# Substitutions in a nanobody directed at a PRC-barrel domain protein

The target was a PRC-barrel domain containing protein from *Bradyrhizobium erythrophlei*.

Target sequence: MSASSNGDKRGMNILRELHAAEQDLVGRTVVLTDGTAGTIDDVFLDDEHGLRISIRGHEGRWPISTVKHIES

Starting nanobody, numbered sequentially along the chain like the target: QVQLVESGGGLVQAGGSLRLSCAASGYTSSIILMGWFRQAPGKEREGVAAMDVVTDRELYADSVKGRFTISRDKGKNTVYLQMDSLKPEDTATYYCAALVLLVGGQLKLQWGQGTQVTVSS

Predicted starting complex, target first:
Amino acid sequence: MSASSNGDKRGMNILRELHAAEQDLVGRTVVLTDGTAGTIDDVFLDDEHGLRISIRGHEGRWPISTVKHIES
Amino acid sequence: QVQLVESGGGLVQAGGSLRLSCAASGYTSSIILMGWFRQAPGKEREGVAAMDVVTDRELYADSVKGRFTISRDKGKNTVYLQMDSLKPEDTATYYCAALVLLVGGQLKLQWGQGTQVTVSS
């Protein structure tokens, strides 16, 4: 079913949210609550945790809630 | 992994039309939504139109409603943006974007390299 362009902006909002998170976070240095540290290289959206990040050289996608400190 | 390649940009006079294409390749079964963003010099990249690839639901920014139409090729992973009644304000680099569902259930935004649209007075 085609949605009215006036009535449903959820998909566009998801795209905008992810783009904004990329612009805000990718390239910044983080320290996680478990001590893992490095440069954010990507962002992701998760139903239960909202934003997740990946860190260059580390495997995993961490919820933003596990970030202790972010620097640029 | 998904790759996106845009085409169809160019120079057009105000009131004219252009049709942009975005071909997706790679692991395209992971794509759940495709769309278009644009970025003018000195401005933030903004969403223009998007399409849910399962339902074919179309979404538009207010600034382009009634002038732009997103569509896709059934059976191909190609999405189109028909741009009519173009204005100088539509001048921008247009980027194809895809929302992809990854193993593990997270969503990631994938970008193309962009195609230039210039609308002259």

All structures and binding effects were predicted rather than measured, and could be mistaken.

## Trial 1: R57K and L109Y

With R57K and L109Y, the binder's predicted affinity was severely compromised. In the parent sequence, R57 of CDR2 formed a salt bridge with target D8, and L109 of CDR3 lay against the target's helical L18, H19 and E22. Lysine kept the charge, whereas tyrosine added a bulky ring. The variant could not be placed reliably on the target, leaving the cause unresolved, and was discarded.

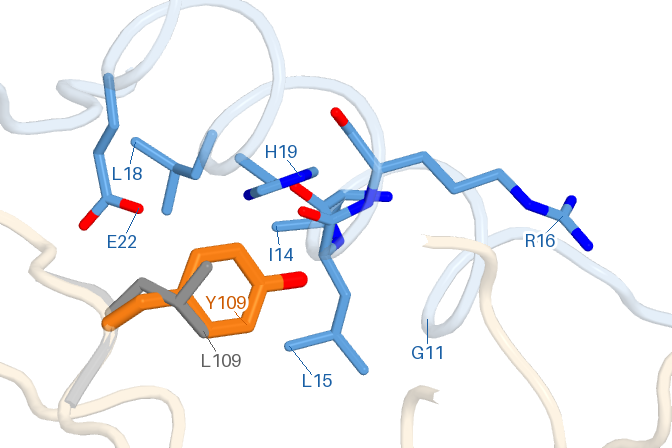
L109Y near target L18, H19 and E22, with the variant laid onto the earlier pose (old side chain gray, new orange, target residues blue). Here and below, any dashes link polar atoms that lie close in one sampled model; the text follows the consensus of the predictions, so the two can differ.

## Trial 2: L33I, T55S and L109I

Together, L33I, T55S and L109I left predicted affinity essentially unchanged. In a shifted pose, CDR1 residue 33 kept target G11 but lost L15, while I109 exchanged target E22 for L15. Position 55 made no lasting contact in either form. Binder A50 and L59 gained target M12, possibly offsetting lost packing against target D8 and D42. The parent sequence was retained.

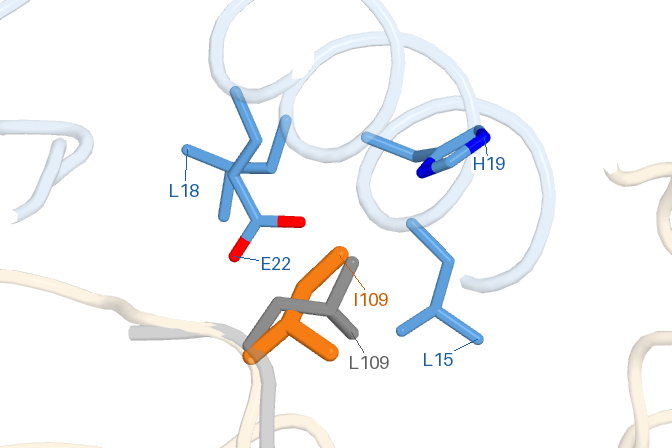
L109I with target L15, L18, H19 and E22.

## Trial 3: T55V, L102F, Q106W and L109Y

After T55V, L102F, Q106W and L109Y, the modelled interface was much less stable. Binder L102 and Q106 had both rested on target F44 and R61, and L109 on the helix. Three aromatic replacements may have crowded these CDR3 sites, but no dependable binding arrangement emerged to show this. The set was dropped.

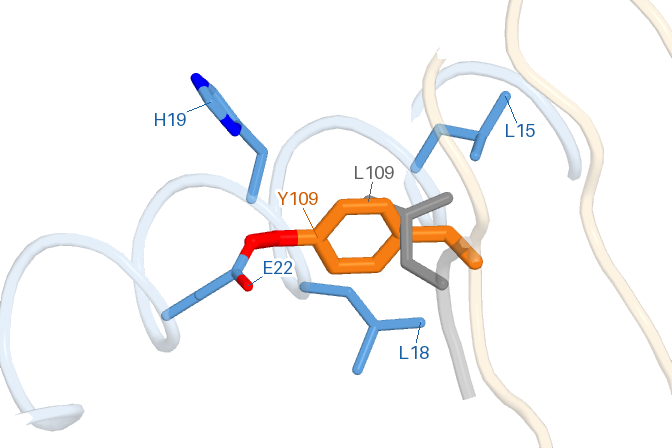
L109Y with target L15, L18, H19 and E22.

## Trial 4: L33I and Q106L

The predicted effect of L33I and Q106L on binding was an improvement over the parent sequence. Binder L106 kept glutamine's contacts with target F44, D46, R52 and R61 but gave up its hydrogen bond to R61. Leucine may better suit the phenyl ring and the arginines' aliphatic stems. Binder I33 still met target G11 and L15, and framework F37 gained target R16, although binder L102 and V103 lost interactions with R61. Both substitutions were carried forward, their separate contributions unknown.

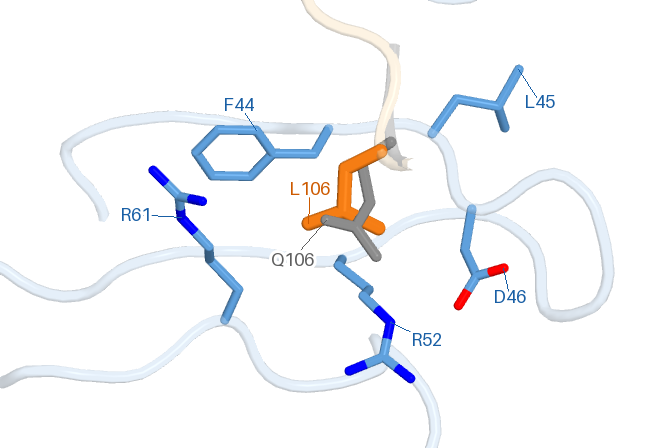
Q106L with target F44, D46, R52 and R61.

## Trial 5: R57S, L59F and L109F

Predicted affinity with R57S, L59F and L109F was heavily compromised. Serine could not reproduce the salt bridge to target D8, and phenylalanines replaced the leucines beside target D8 and K9 (position 59) and L18 and H19 (position 109). As in the earlier variants with a ring at 109, no trustworthy complex was obtained. None of the substitutions was kept.

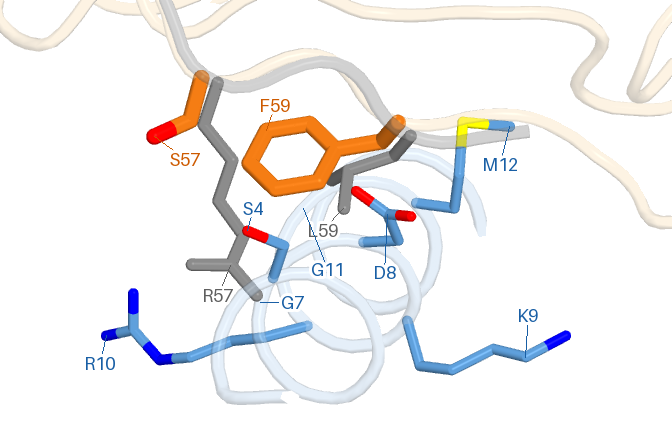
L59F and R57S near target D8 and K9.

## Trial 6: I33F and L102R

Introducing I33F and L102R sharply lowered predicted affinity. Binder F33 retained target G11 but lost L15. Binder R102 gave up leucine's nonpolar contact with target F44 and brought a positive charge close to target R61. Repulsion and poorer packing could both have contributed, and the pair was rejected.

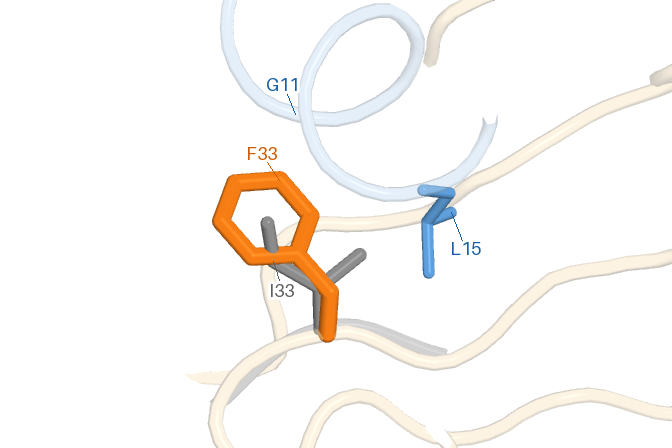
I33F with target G11 and L15.

## Trial 7: E58P, G105A and L109M

The modelled interface after E58P, G105A and L109M was less stable. Binder position 58 stayed clear of the target, and 105 only grazed the region around target L45. The flexible M109 added target L15 and E22 to L18 and H19, so the contacts did not explain the decline. Proline, or the loss of glycine, may have constrained the binder's backbone. The parent sequence stood.

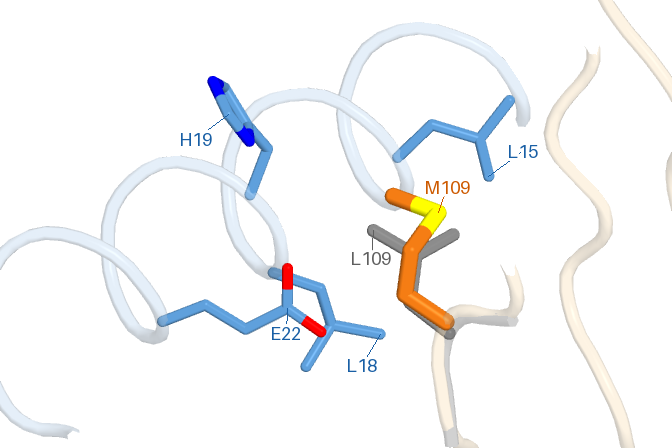
L109M with target L15, L18, H19 and E22.

## Trial 8: M34V, V100L, V103E and K108R

Judged against the parent sequence, M34V, V100L, V103E and K108R improved predicted binding. Binder R108 preserved the salt bridge to target D42 and the contact with F44, and also lay against D42, perhaps helped by its broad guanidinium group. Binder E103 put a complementary charge near target R61 but, like valine, scarcely reached it. Positions 34 and 100 made no persistent contact. No substitution could be credited alone, and all four were adopted.

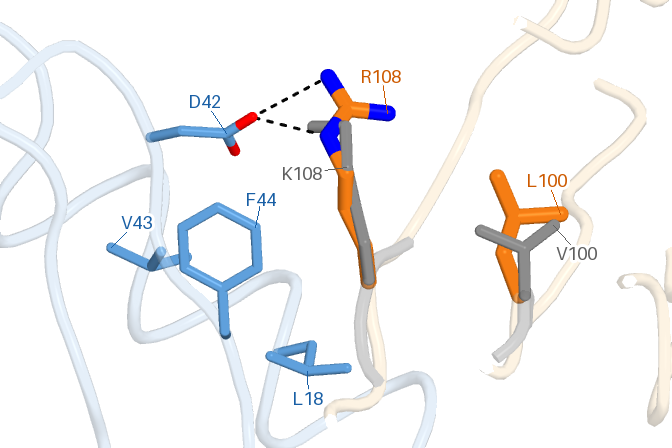
K108R and V100L near target L18, D42 and F44.

## Trial 9: R57W and L99S

With R57W and L99S, predicted affinity was effectively unaltered. Binder W57 still leaned on target D8 but lost the salt bridge and a hydrogen bond to the backbone of target G7. In CDR3, the small S99 only brushed target I14 and L15, which leucine had covered. These interactions thus appeared dispensable, unless the changes compensated for each other. Neither was retained.

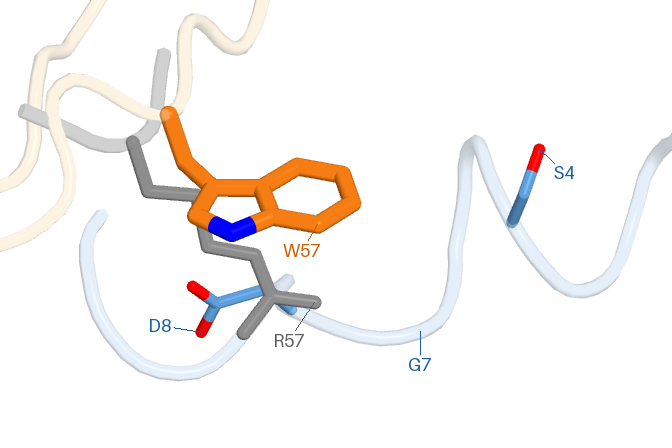
R57W near target G7 and D8.

## Trial 10: R57I and G105D

The pair R57I and G105D kept predicted affinity about level. Binder I57 made only glancing contact with target D8, again suggesting that the salt bridge contributed little. Binder D105 skirted target L45, D46 and D47, perhaps too loosely for like charges to matter. The parent sequence was unchanged.

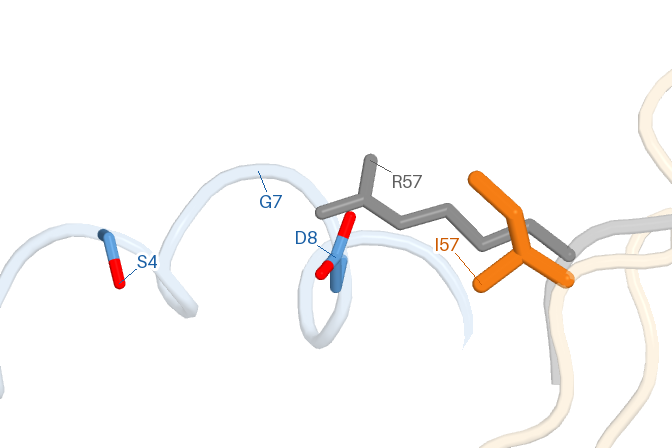
R57I near target G7 and D8.

## Trial 11: L107N and L109T

After L107N and L109T, the interface was predicted to be far less stable. Binder N107 kept the backbone hydrogen bond to L45 in the target's strand but lost leucine's packing against it. Binder T109 reached target L15 and L18 but no longer H19, and binder L106 lost target F44. These smaller, polar side chains probably covered the hydrophobic surface poorly, and backbone pairing did not make up for it. Both were discarded.

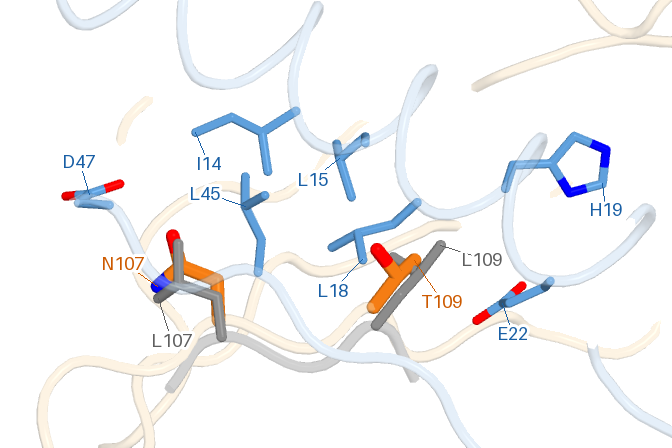
L107N and L109T with target L15, L18, H19 and L45.

## Trial 12: I33M and L99Y

The computed effect of I33M and L99Y on binding was a large reduction. Binder I33 had adjoined target G11, and L99 had met target I14 and L15. The variant found no well-defined position on the target, so crowding of the helix by tyrosine or the longer methionine remained a conjecture. The pair was not kept.

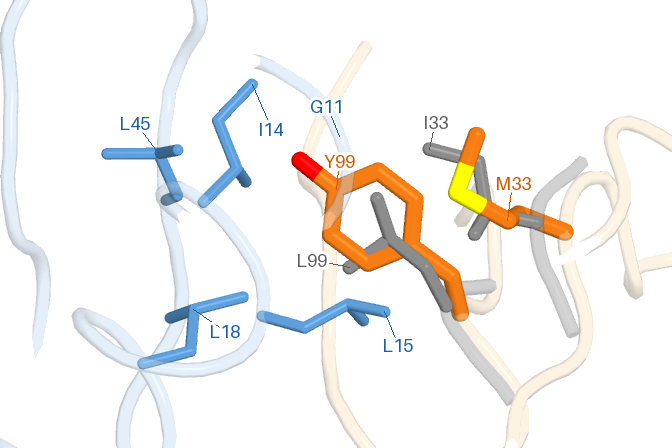
L99Y and I33M near target G11, I14 and L15.

## Trial 13: I32L, R57E and L59M

Predicted affinity with I32L, R57E and L59M was improved. Binder E57 abandoned arginine's interactions with target G7 and D8, and position 32 remained out of contact. Binder M59 kept target K9 and M12 while exchanging D8 for G11. Its pliable side chain may have fitted closely over the helix where glycine leaves room, though no trial isolated it. This variant became the parent sequence.

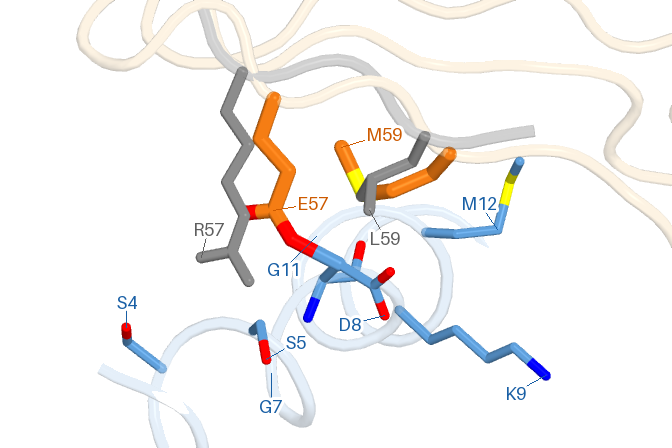
L59M and R57E near target D8, K9, G11 and M12.

## Trial 14: I33M, A50G and R108K

In combination, I33M, A50G and R108K lowered predicted affinity. Binder M33 lost target L15, and removing the methyl group at CDR2 position 50 nearly abolished contact with target M12. Binder K108 reproduced arginine's contacts with target D42 and F44, including the salt bridge, making weaker packing on the helix the likelier explanation. The substitutions were rejected.

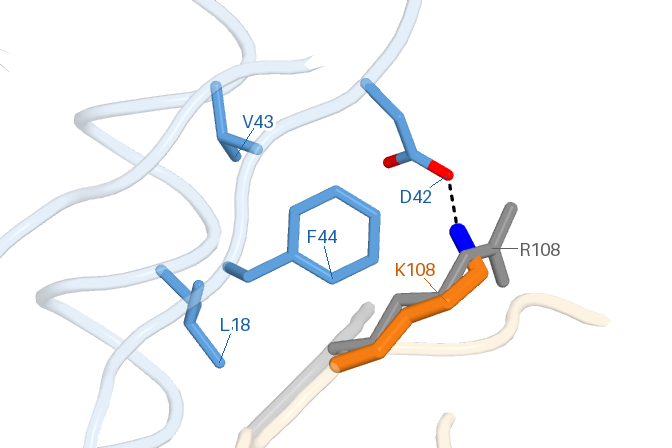
R108K with target D42 and F44.

## Trial 15: L102I and G104S

The modelled interface after L102I and G104S was about as stable as before. Binder I102 met target F44 as leucine had, consistent with a site that accepts either aliphatic shape. Position 104 had no sustained contact with either side chain. The parent sequence was kept.

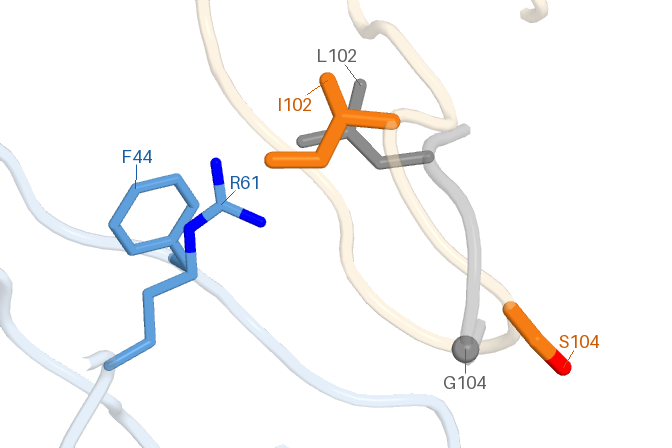
L102I and G104S near target F44 and R61.

## Trial 16: G35H and L106V

Relative to the parent sequence, G35H and L106V reduced predicted binding. In CDR1, H35 lay against target L15, which glycine had hardly reached, and hydrogen-bonded to target R16. Binder I33 and L109 also gained helix contacts. However, the shorter V106 lost target R52, and binder M59 lost target G11. These losses, or the cost of accommodating histidine, may have outweighed the gains. Neither substitution was adopted.

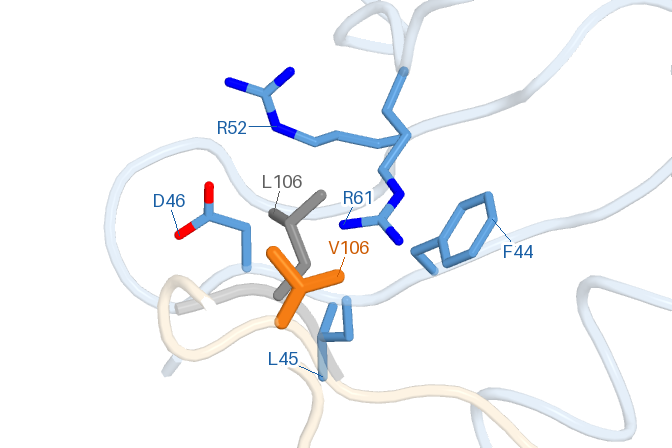
L106V with target F44, D46, R52 and R61.

## Trial 17: G35Y, L99F and L107I

With G35Y, L99F and L107I, predicted affinity was greatly compromised. Rings replaced two binder residues facing target L15, and a β-branched residue replaced the leucine paired with target L45. Crowding at the helix was plausible, but the predicted placement was too uncertain to assign a cause. The set was discarded.

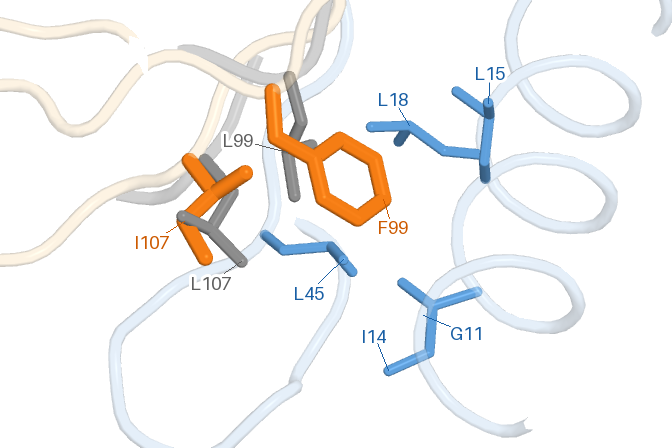
L107I and L99F near target I14, L15 and L45.

## Trial 18: G35W, M59Y, L99V and L109F

Together, G35W, M59Y, L99V and L109F decreased predicted affinity. The pose shifted, with binder W35 spanning target M12, L15 and R16. Binder Y59 lost target K9 and G11, V99 lost target I14, and F109 traded target E22 for L15. Binder I33, F37 and R45 also lost helix contacts, although W111 settled against target E22. The added bulk may have displaced the helix, and the parent sequence was retained.

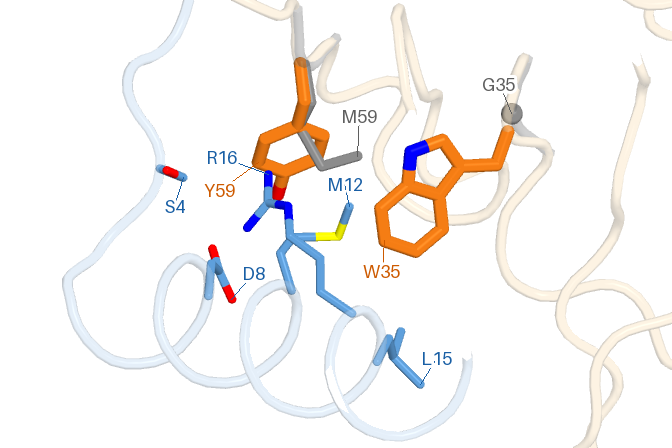
M59Y and G35W near target M12, L15 and R16, with the old binder laid onto the new pose.

## The final design and the target's preferences

The best design came from trial 13 and carried I32L, L33I, M34V, R57E, L59M, V100L, V103E, Q106L and K108R. Its interface was confidently modelled, and its predicted binding was far better than the starting nanobody's.

Final sequence: QVQLVESGGGLVQAGGSLRLSCAASGYTSSILIVGWFRQAPGKEREGVAAMDVVTDEEMYADSVKGRFTISRDKGKNTVYLQMDSLKPEDTATYYCAALLLLEGGLLRLQWGQGTQVTVSS

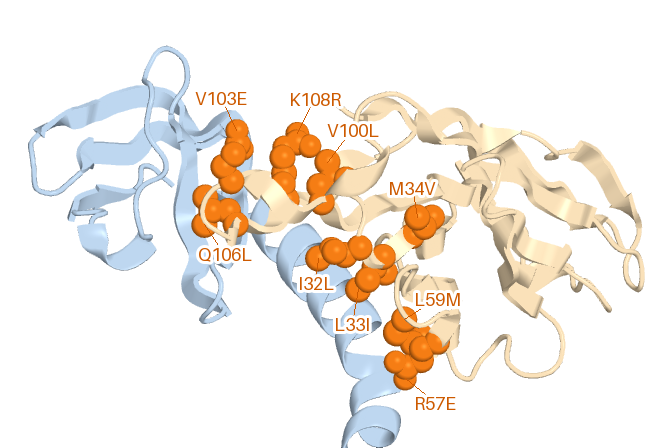
The final complex, with the target pale blue, the binder pale orange and side chains differing from the start as orange spheres.

Along the target's helix, from G11 to E22, the predictions favored moderately sized nonpolar binder residues: I33, A50, M59, L99 and leucine or isoleucine at 109, although serine was tolerated at 99. Framework F37, R45 and W111, never varied, met target H19, with W111 also hydrogen-bonding to target E22. Around the target's strand, they favored binder leucine or isoleucine at 102 and leucine at 106 over target F44, L107 supplying both backbone pairing and packing at target L45, and a positive residue at 108 opposite target D42. A salt bridge from binder position 57 to target D8 appeared unnecessary.

The predictions disfavored small polar residues at binder positions 107 and 109, arginine at 102 beside target R61, and aromatic rings at 33, 35, 59, 99, 102, 106 and 109. Because substitutions were always tested in groups, these preferences were inferred from combinations, and the most consistent was to avoid added aromatic bulk against the target's helix.